The starting design is a nanobody that sits against a mostly helical patch on regulator of microtubule dynamics protein 1, from Gemmatimonadota. Every structure and outcome here is computed; no binding has been measured.

Target sequence: MHPDVQLRHYQAALAIDSLSYQANWKAARAIADVAKQIQGNADSLKLRRDSLYAVGRTYAERAVRADSGAADGHYAVAMVLGRLSRTKGSKERVRYAKIIYDEATRAVQINPNHNFAHHVLGAWNAEVERLSGFQRFFAKALFGGGFMSKANWDDAVAHLERAVAIRPDWIYHRLELAQIYTDVGAYTKARAQLMAIPALPTQDVLDPQYRREAADLLEKIKNEKDQT

Starting nanobody: QVQLQESGGGLVQAGGSLRLSCTVSGRTDSSDFMGWFRQAAGKGREFVAAMVLGTGKTYHTDSVKGRFTISKDSAKNTMYLQMNSLKPEDTAVYYCAHFDVEDLLLSRNPNINWGQGTQVTVSS

Numbering is sequential along each chain, with no antibody scheme. The binder's F33, F37, F47, Y59 and F99 cover a hydrophobic surface formed by target F134, F137, F138 and L142. Its long CDR3 loop adds more packing and hydrogen bonds to target S90 and Q135. Each trial mutates the baseline, meaning the best design so far.

## Trial 1: L105I, P110F

In CDR3, L105 rests against target S90, L131 and Q135, and P110 against Q135. How would you describe the impact of L105I and P110F on binding?

Result: Negative, the prediction says, and the baseline stays. No reliable pose emerges. Branching near the backbone or losing proline's rigidity may disturb the loop.

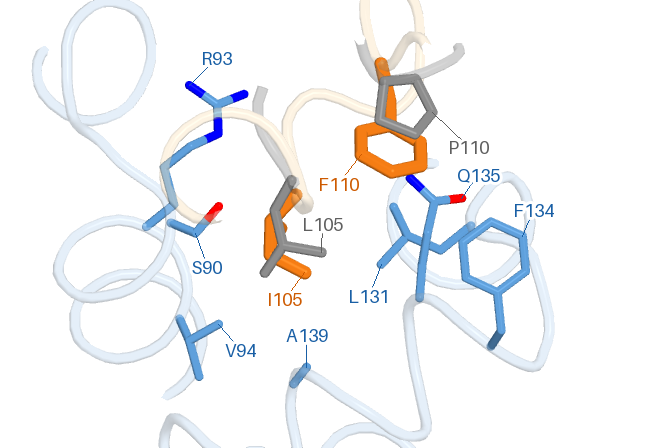
L105I and P110F near target S90, L131 and Q135, with old side chains gray, new ones orange and target residues blue. Dashes in these pictures mark polar contacts in a single prediction; the discussion ignores those that don't recur across predictions.

## Trial 2: V52R, D103S

V52 in CDR2 has no consistent target contact, and D103 in CDR3 only grazes target S90. If built, would the V52R/D103S variant beat the baseline?

Result: Yes, it is expected to, and both mutations carry forward. R52 just reaches target L142 and S103 still grazes target S90, so the contacts don't explain the gain.

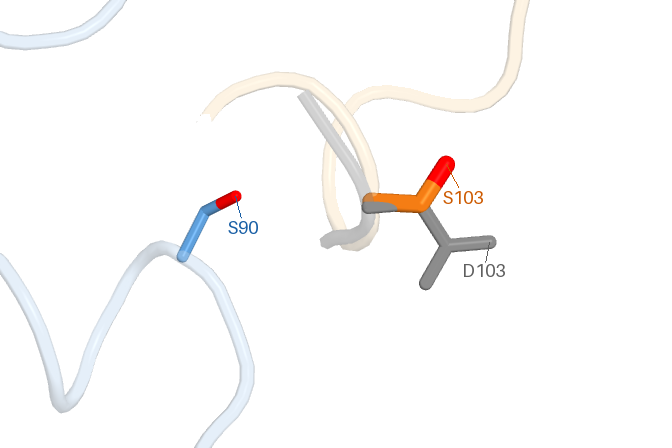
D103S beside target S90.

## Trial 3: L104D, L106F, N111E

Within CDR3, L104 lies against target F134, Q135 and F138, L106 meets target G89 and R93, and N111 has no lasting contact. Is the L104D/L106F/N111E variant predicted to be the better binder?

Result: Yes, predicted better, and it becomes the baseline. D104 merely brushes target S90, but F106 spreads across target S90, R93, V94, L131 and A139. Neighboring contacts shift too, so a resettled loop may outweigh the lost leucine packing.

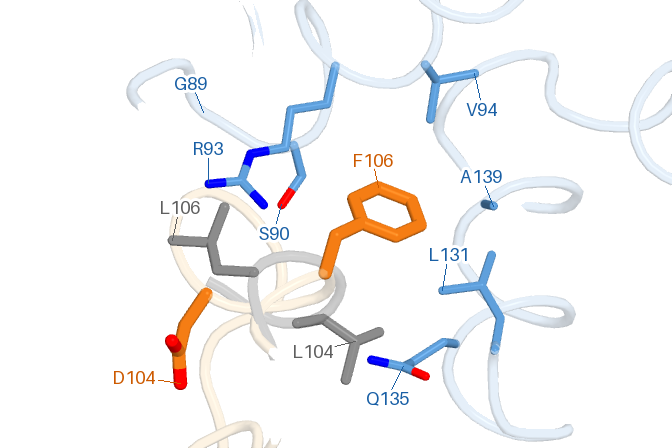
L106F and L104D with target S90, R93, V94 and L131.

## Trial 4: D32G, F106L, S107D

D32 in CDR1 makes no steady contact, F106 covers the patch around target V94, and the backbone of S107 hydrogen-bonds to target Q135. How do D32G, F106L and S107D look for binding?

Result: Promising. Predicted binding improves, and all three join the baseline. D107 keeps the backbone bond and adds a salt bridge to target R93. The restored L106 touches target R93, V94 and L131 and bonds to R93 through its backbone, while G32 stays out of contact. The charge pairing plausibly helps, though it isn't tested alone.

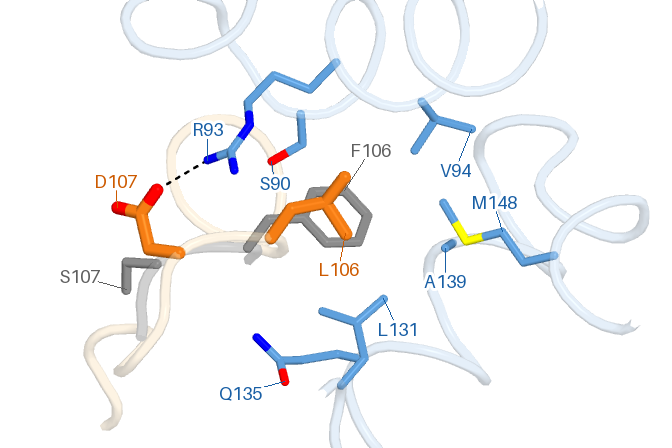
F106L and S107D with target R93, V94, L131 and Q135.

## Trial 5: F99Y, S103D, L106I

F99 in CDR3 presses on target F134 and F138, the S103 backbone now bonds to target S90, and L106 sits against target R93, V94 and L131. What impact do F99Y, S103D and L106I have?

Result: Strongly negative for predicted binding, so the baseline stands. The pose is uncertain. A hydroxyl among hydrophobic rings, an added charge or a reshaped side chain at 106 could each contribute.

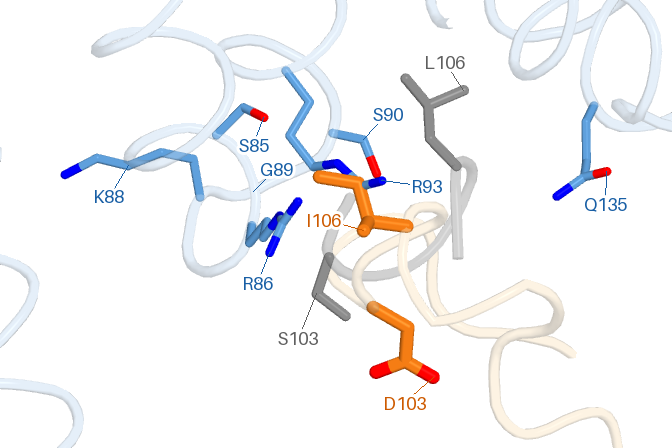
L106I and S103D overlaid on the baseline pose, near target K88, S90 and R93.

## Trial 6: V101I, S103D, D107S

V101 in CDR3 nestles among target F134, F138 and F143. S103 bonds to target S90, and D107 pairs with target R93. Would a V101I/S103D/D107S variant outbind the baseline?

Result: Probably not; it is predicted to fall far short and is dropped. I101 shifts to target F138 and L142, D103 only skims target G89 and S90, and S107 cannot form the salt bridge. L106 also leaves target V94, suggesting a generally looser loop.

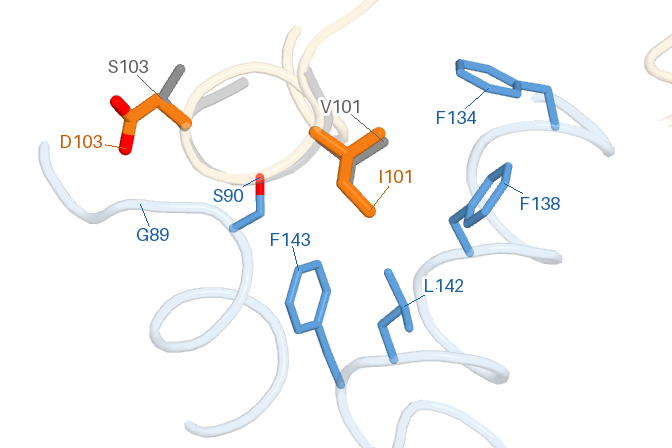
V101I and S103D with target S90, F138, L142 and F143.

## Trial 7: E102H, P110K

E102 in CDR3 bonds backbone to backbone with target S90, and P110 leans on target F134 and Q135. Is E102H/P110K predicted to bind better?

Result: No, predicted far worse, and the baseline holds. H102 makes only glancing contact, K110 has no stable partner, and V101 and D104 lose their bonds to target S90. Even backbone bonds probably depend on side chains to position the loop.

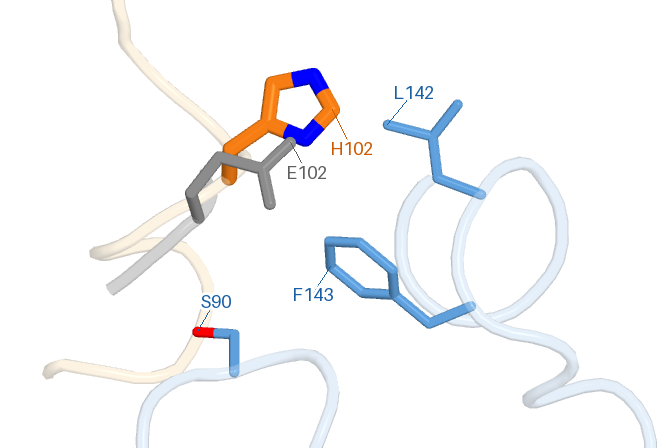
E102H near target S90, L142 and F143.

## Trial 8: R52L, V101I, D107S

R52 grazes target L142, V101 contacts target F134, F138 and F143, and D107 pairs with target R93. How does R52L/V101I/D107S look?

Result: Poor. Modelled binding deteriorates sharply, and nothing is kept. L52 is out of contact, while I101 trades target F143 for L142 and loses its bond to target S90. The salt bridge goes too. V101I and D107S also appear in trial 6, which casts suspicion on the pair without separating them.

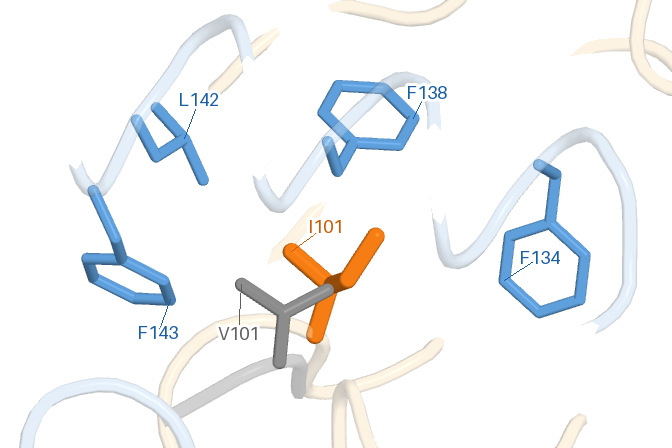
V101I among target F134, F138, L142 and F143.

## Trial 9: Y59W, S103N, P110I

Y59 in CDR2 spans target F137, F138, A141 and L142. S103 bonds to target S90, and P110 touches target F134 and Q135. How would you describe the effect of Y59W, S103N and P110I?

Result: Negative for computed binding, leaving the baseline unchanged. N103 retains the bond, but W59 loses target A141 and I110 loses target Q135. The larger side chains may simply fit less snugly.

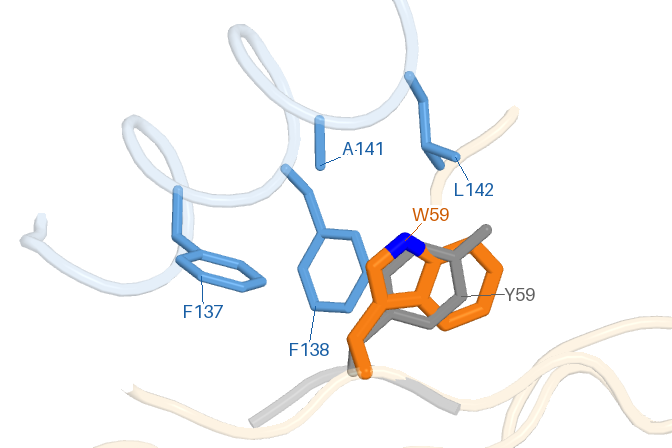
Y59W against target F137, F138, A141 and L142.

## Trial 10: S103T, L105R, R108K

L105 now lies among target F134, Q135, F138, A139 and F143. S103 bonds to target S90, and R108 in CDR3 brushes target Q135. If made, would S103T/L105R/R108K beat the baseline?

Result: Probably not; predicted binding is much weaker, so it is set aside. There is no dependable pose to inspect, but putting a charged arginine into leucine's largely hydrophobic surroundings is a likely cost.

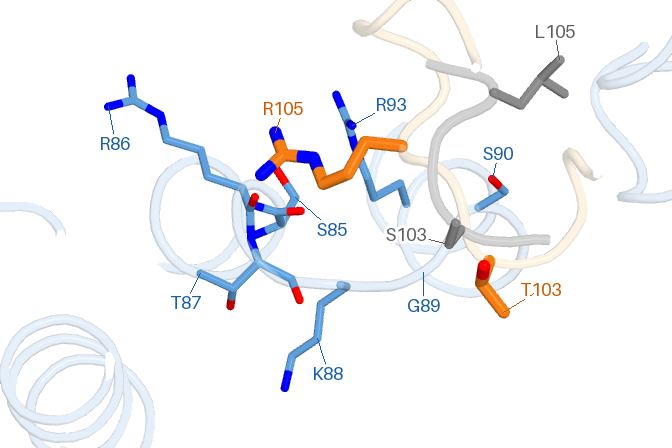
L105R and S103T overlaid on the baseline pose, near target K88, G89, S90 and R93.

## Trial 11: R52S, Y59R

R52 lightly touches target L142, and the Y59 ring covers target F137, F138, A141 and L142. Is R52S/Y59R predicted to be the better binder?

Result: No, predicted much worse, and neither mutation is kept. The binder can't be placed reliably. Replacing an aromatic ring with a charge on this greasy surface may be responsible, although R52S could matter too.

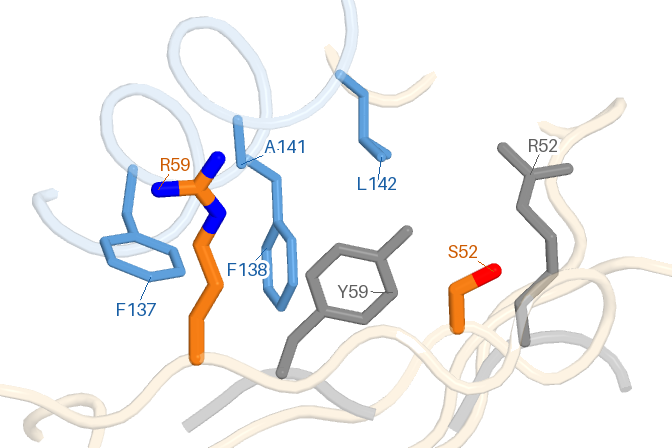
Y59R and R52S with target F137, F138, A141 and L142.

## Trial 12: F99W, E102I, D107H

F99 meets target F134 and F138, E102 bonds to target S90, and D107 pairs with target R93. How do F99W, E102I and D107H look for binding?

Result: Poor, with a large predicted loss, so the baseline remains. The pose is unresolved. Tryptophan may crowd the target's rings, and histidine lacks the negative charge that suits arginine.

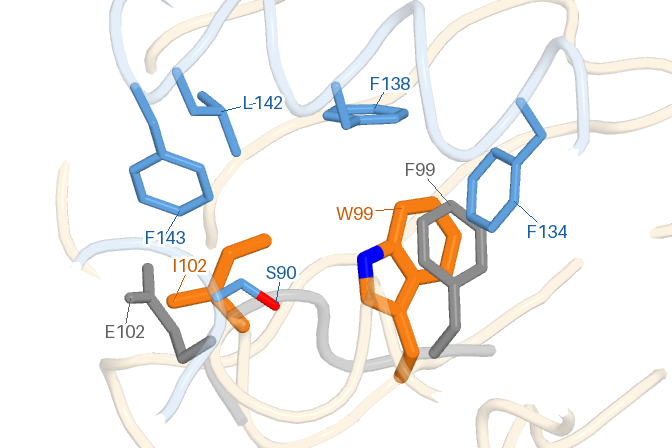
E102I and F99W with target S90, F134, F138 and F143.

## Trial 13: E102S, L106R, D107T

E102 bonds to target S90, L106 rests on target R93, V94 and L131, and D107 forms the salt bridge. What is the impact of E102S, L106R and D107T?

Result: Heavily negative in the prediction, and the mutations are discarded. No trustworthy pose is available, but adding a positive charge beside target R93 while removing its acidic partner could turn attraction into repulsion.

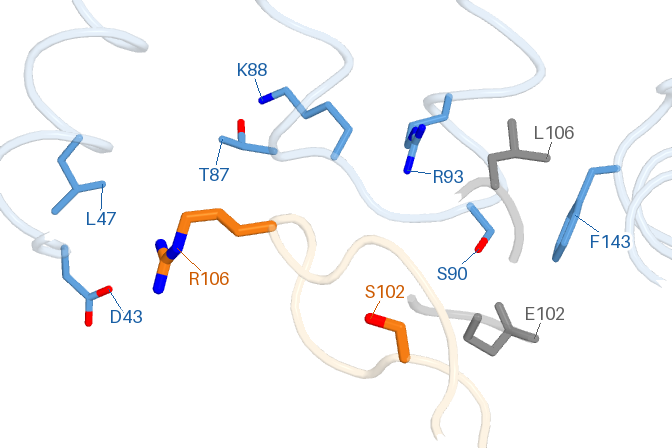
L106R and E102S overlaid on the baseline pose, near target K88, S90, R93 and F143.

## Trial 14: E102G, S103Y, D107N

E102 and S103 both hold target S90 through their backbones, while D107 pairs with target R93. Would E102G/S103Y/D107N, once built, beat the baseline?

Result: Probably not; it is expected to fall far short and is not adopted. G102 and Y103 still bond to target S90, and Y103 gains contacts with target T87, K88 and G89. However, N107 offers target R93 only a neutral hydrogen bond, and V101, D104 and L106 lose contacts. The missing charge and glycine's flexibility may outweigh the additions.

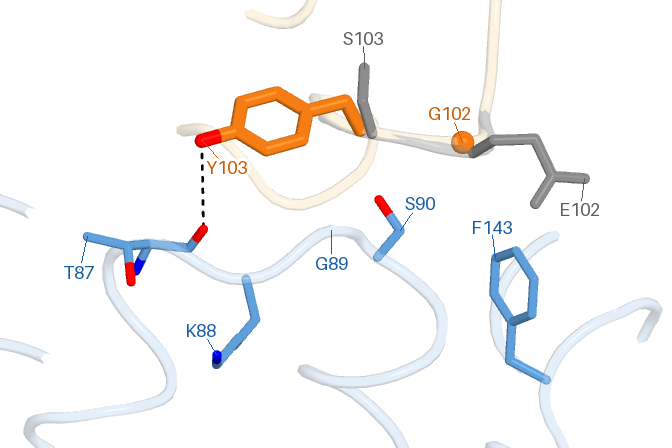
S103Y and E102G with target T87, K88, G89 and S90.

## What this target wants

The best design comes from trial 4 and carries D32G, V52R, D103S, L104D, S107D and N111E, with leucine restored at 106. It is predicted to bind far better than the start, and its interface is modelled with confidence.

Final sequence: QVQLQESGGGLVQAGGSLRLSCTVSGRTDSSGFMGWFRQAAGKGREFVAAMRLGTGKTYHTDSVKGRFTISKDSAKNTMYLQMNSLKPEDTAVYYCAHFDVESDLLDRNPEINWGQGTQVTVSS

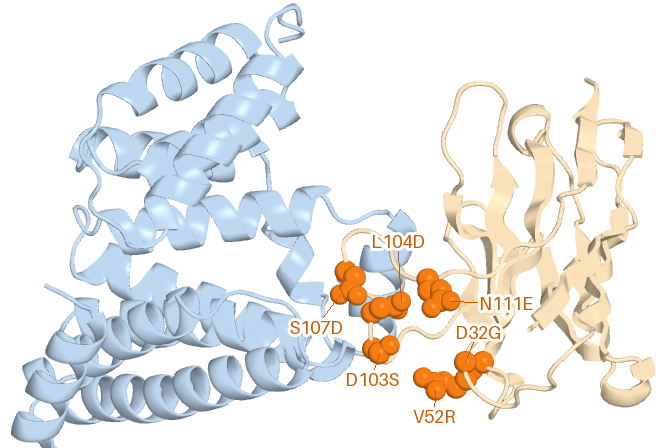
The final complex, with the target pale blue, the binder pale orange and side chains that differ from the start as orange spheres.

The predictions favor an aromatic face, made of binder F33, F37, F47, Y59 and F99, over target F134, F137, F138 and L142. Aliphatic V101, L105, P110 and I112 extend that packing, and L106 covers target V94 and L131.

They also favor a CDR3 whose backbone bonds to target S90 along positions 101 to 105, with glutamate at 102 and a small serine at 103, plus aspartate at 107 to pair with target R93. Every variant that replaces D107 is predicted to be far worse, though each carries other mutations too.

The changes to avoid appear to be positive charges at binder positions 59, 105, 106 and 110, and extra bulk at 59, 99 and 101. Because the mutations come in groups, these single-position preferences remain inferences.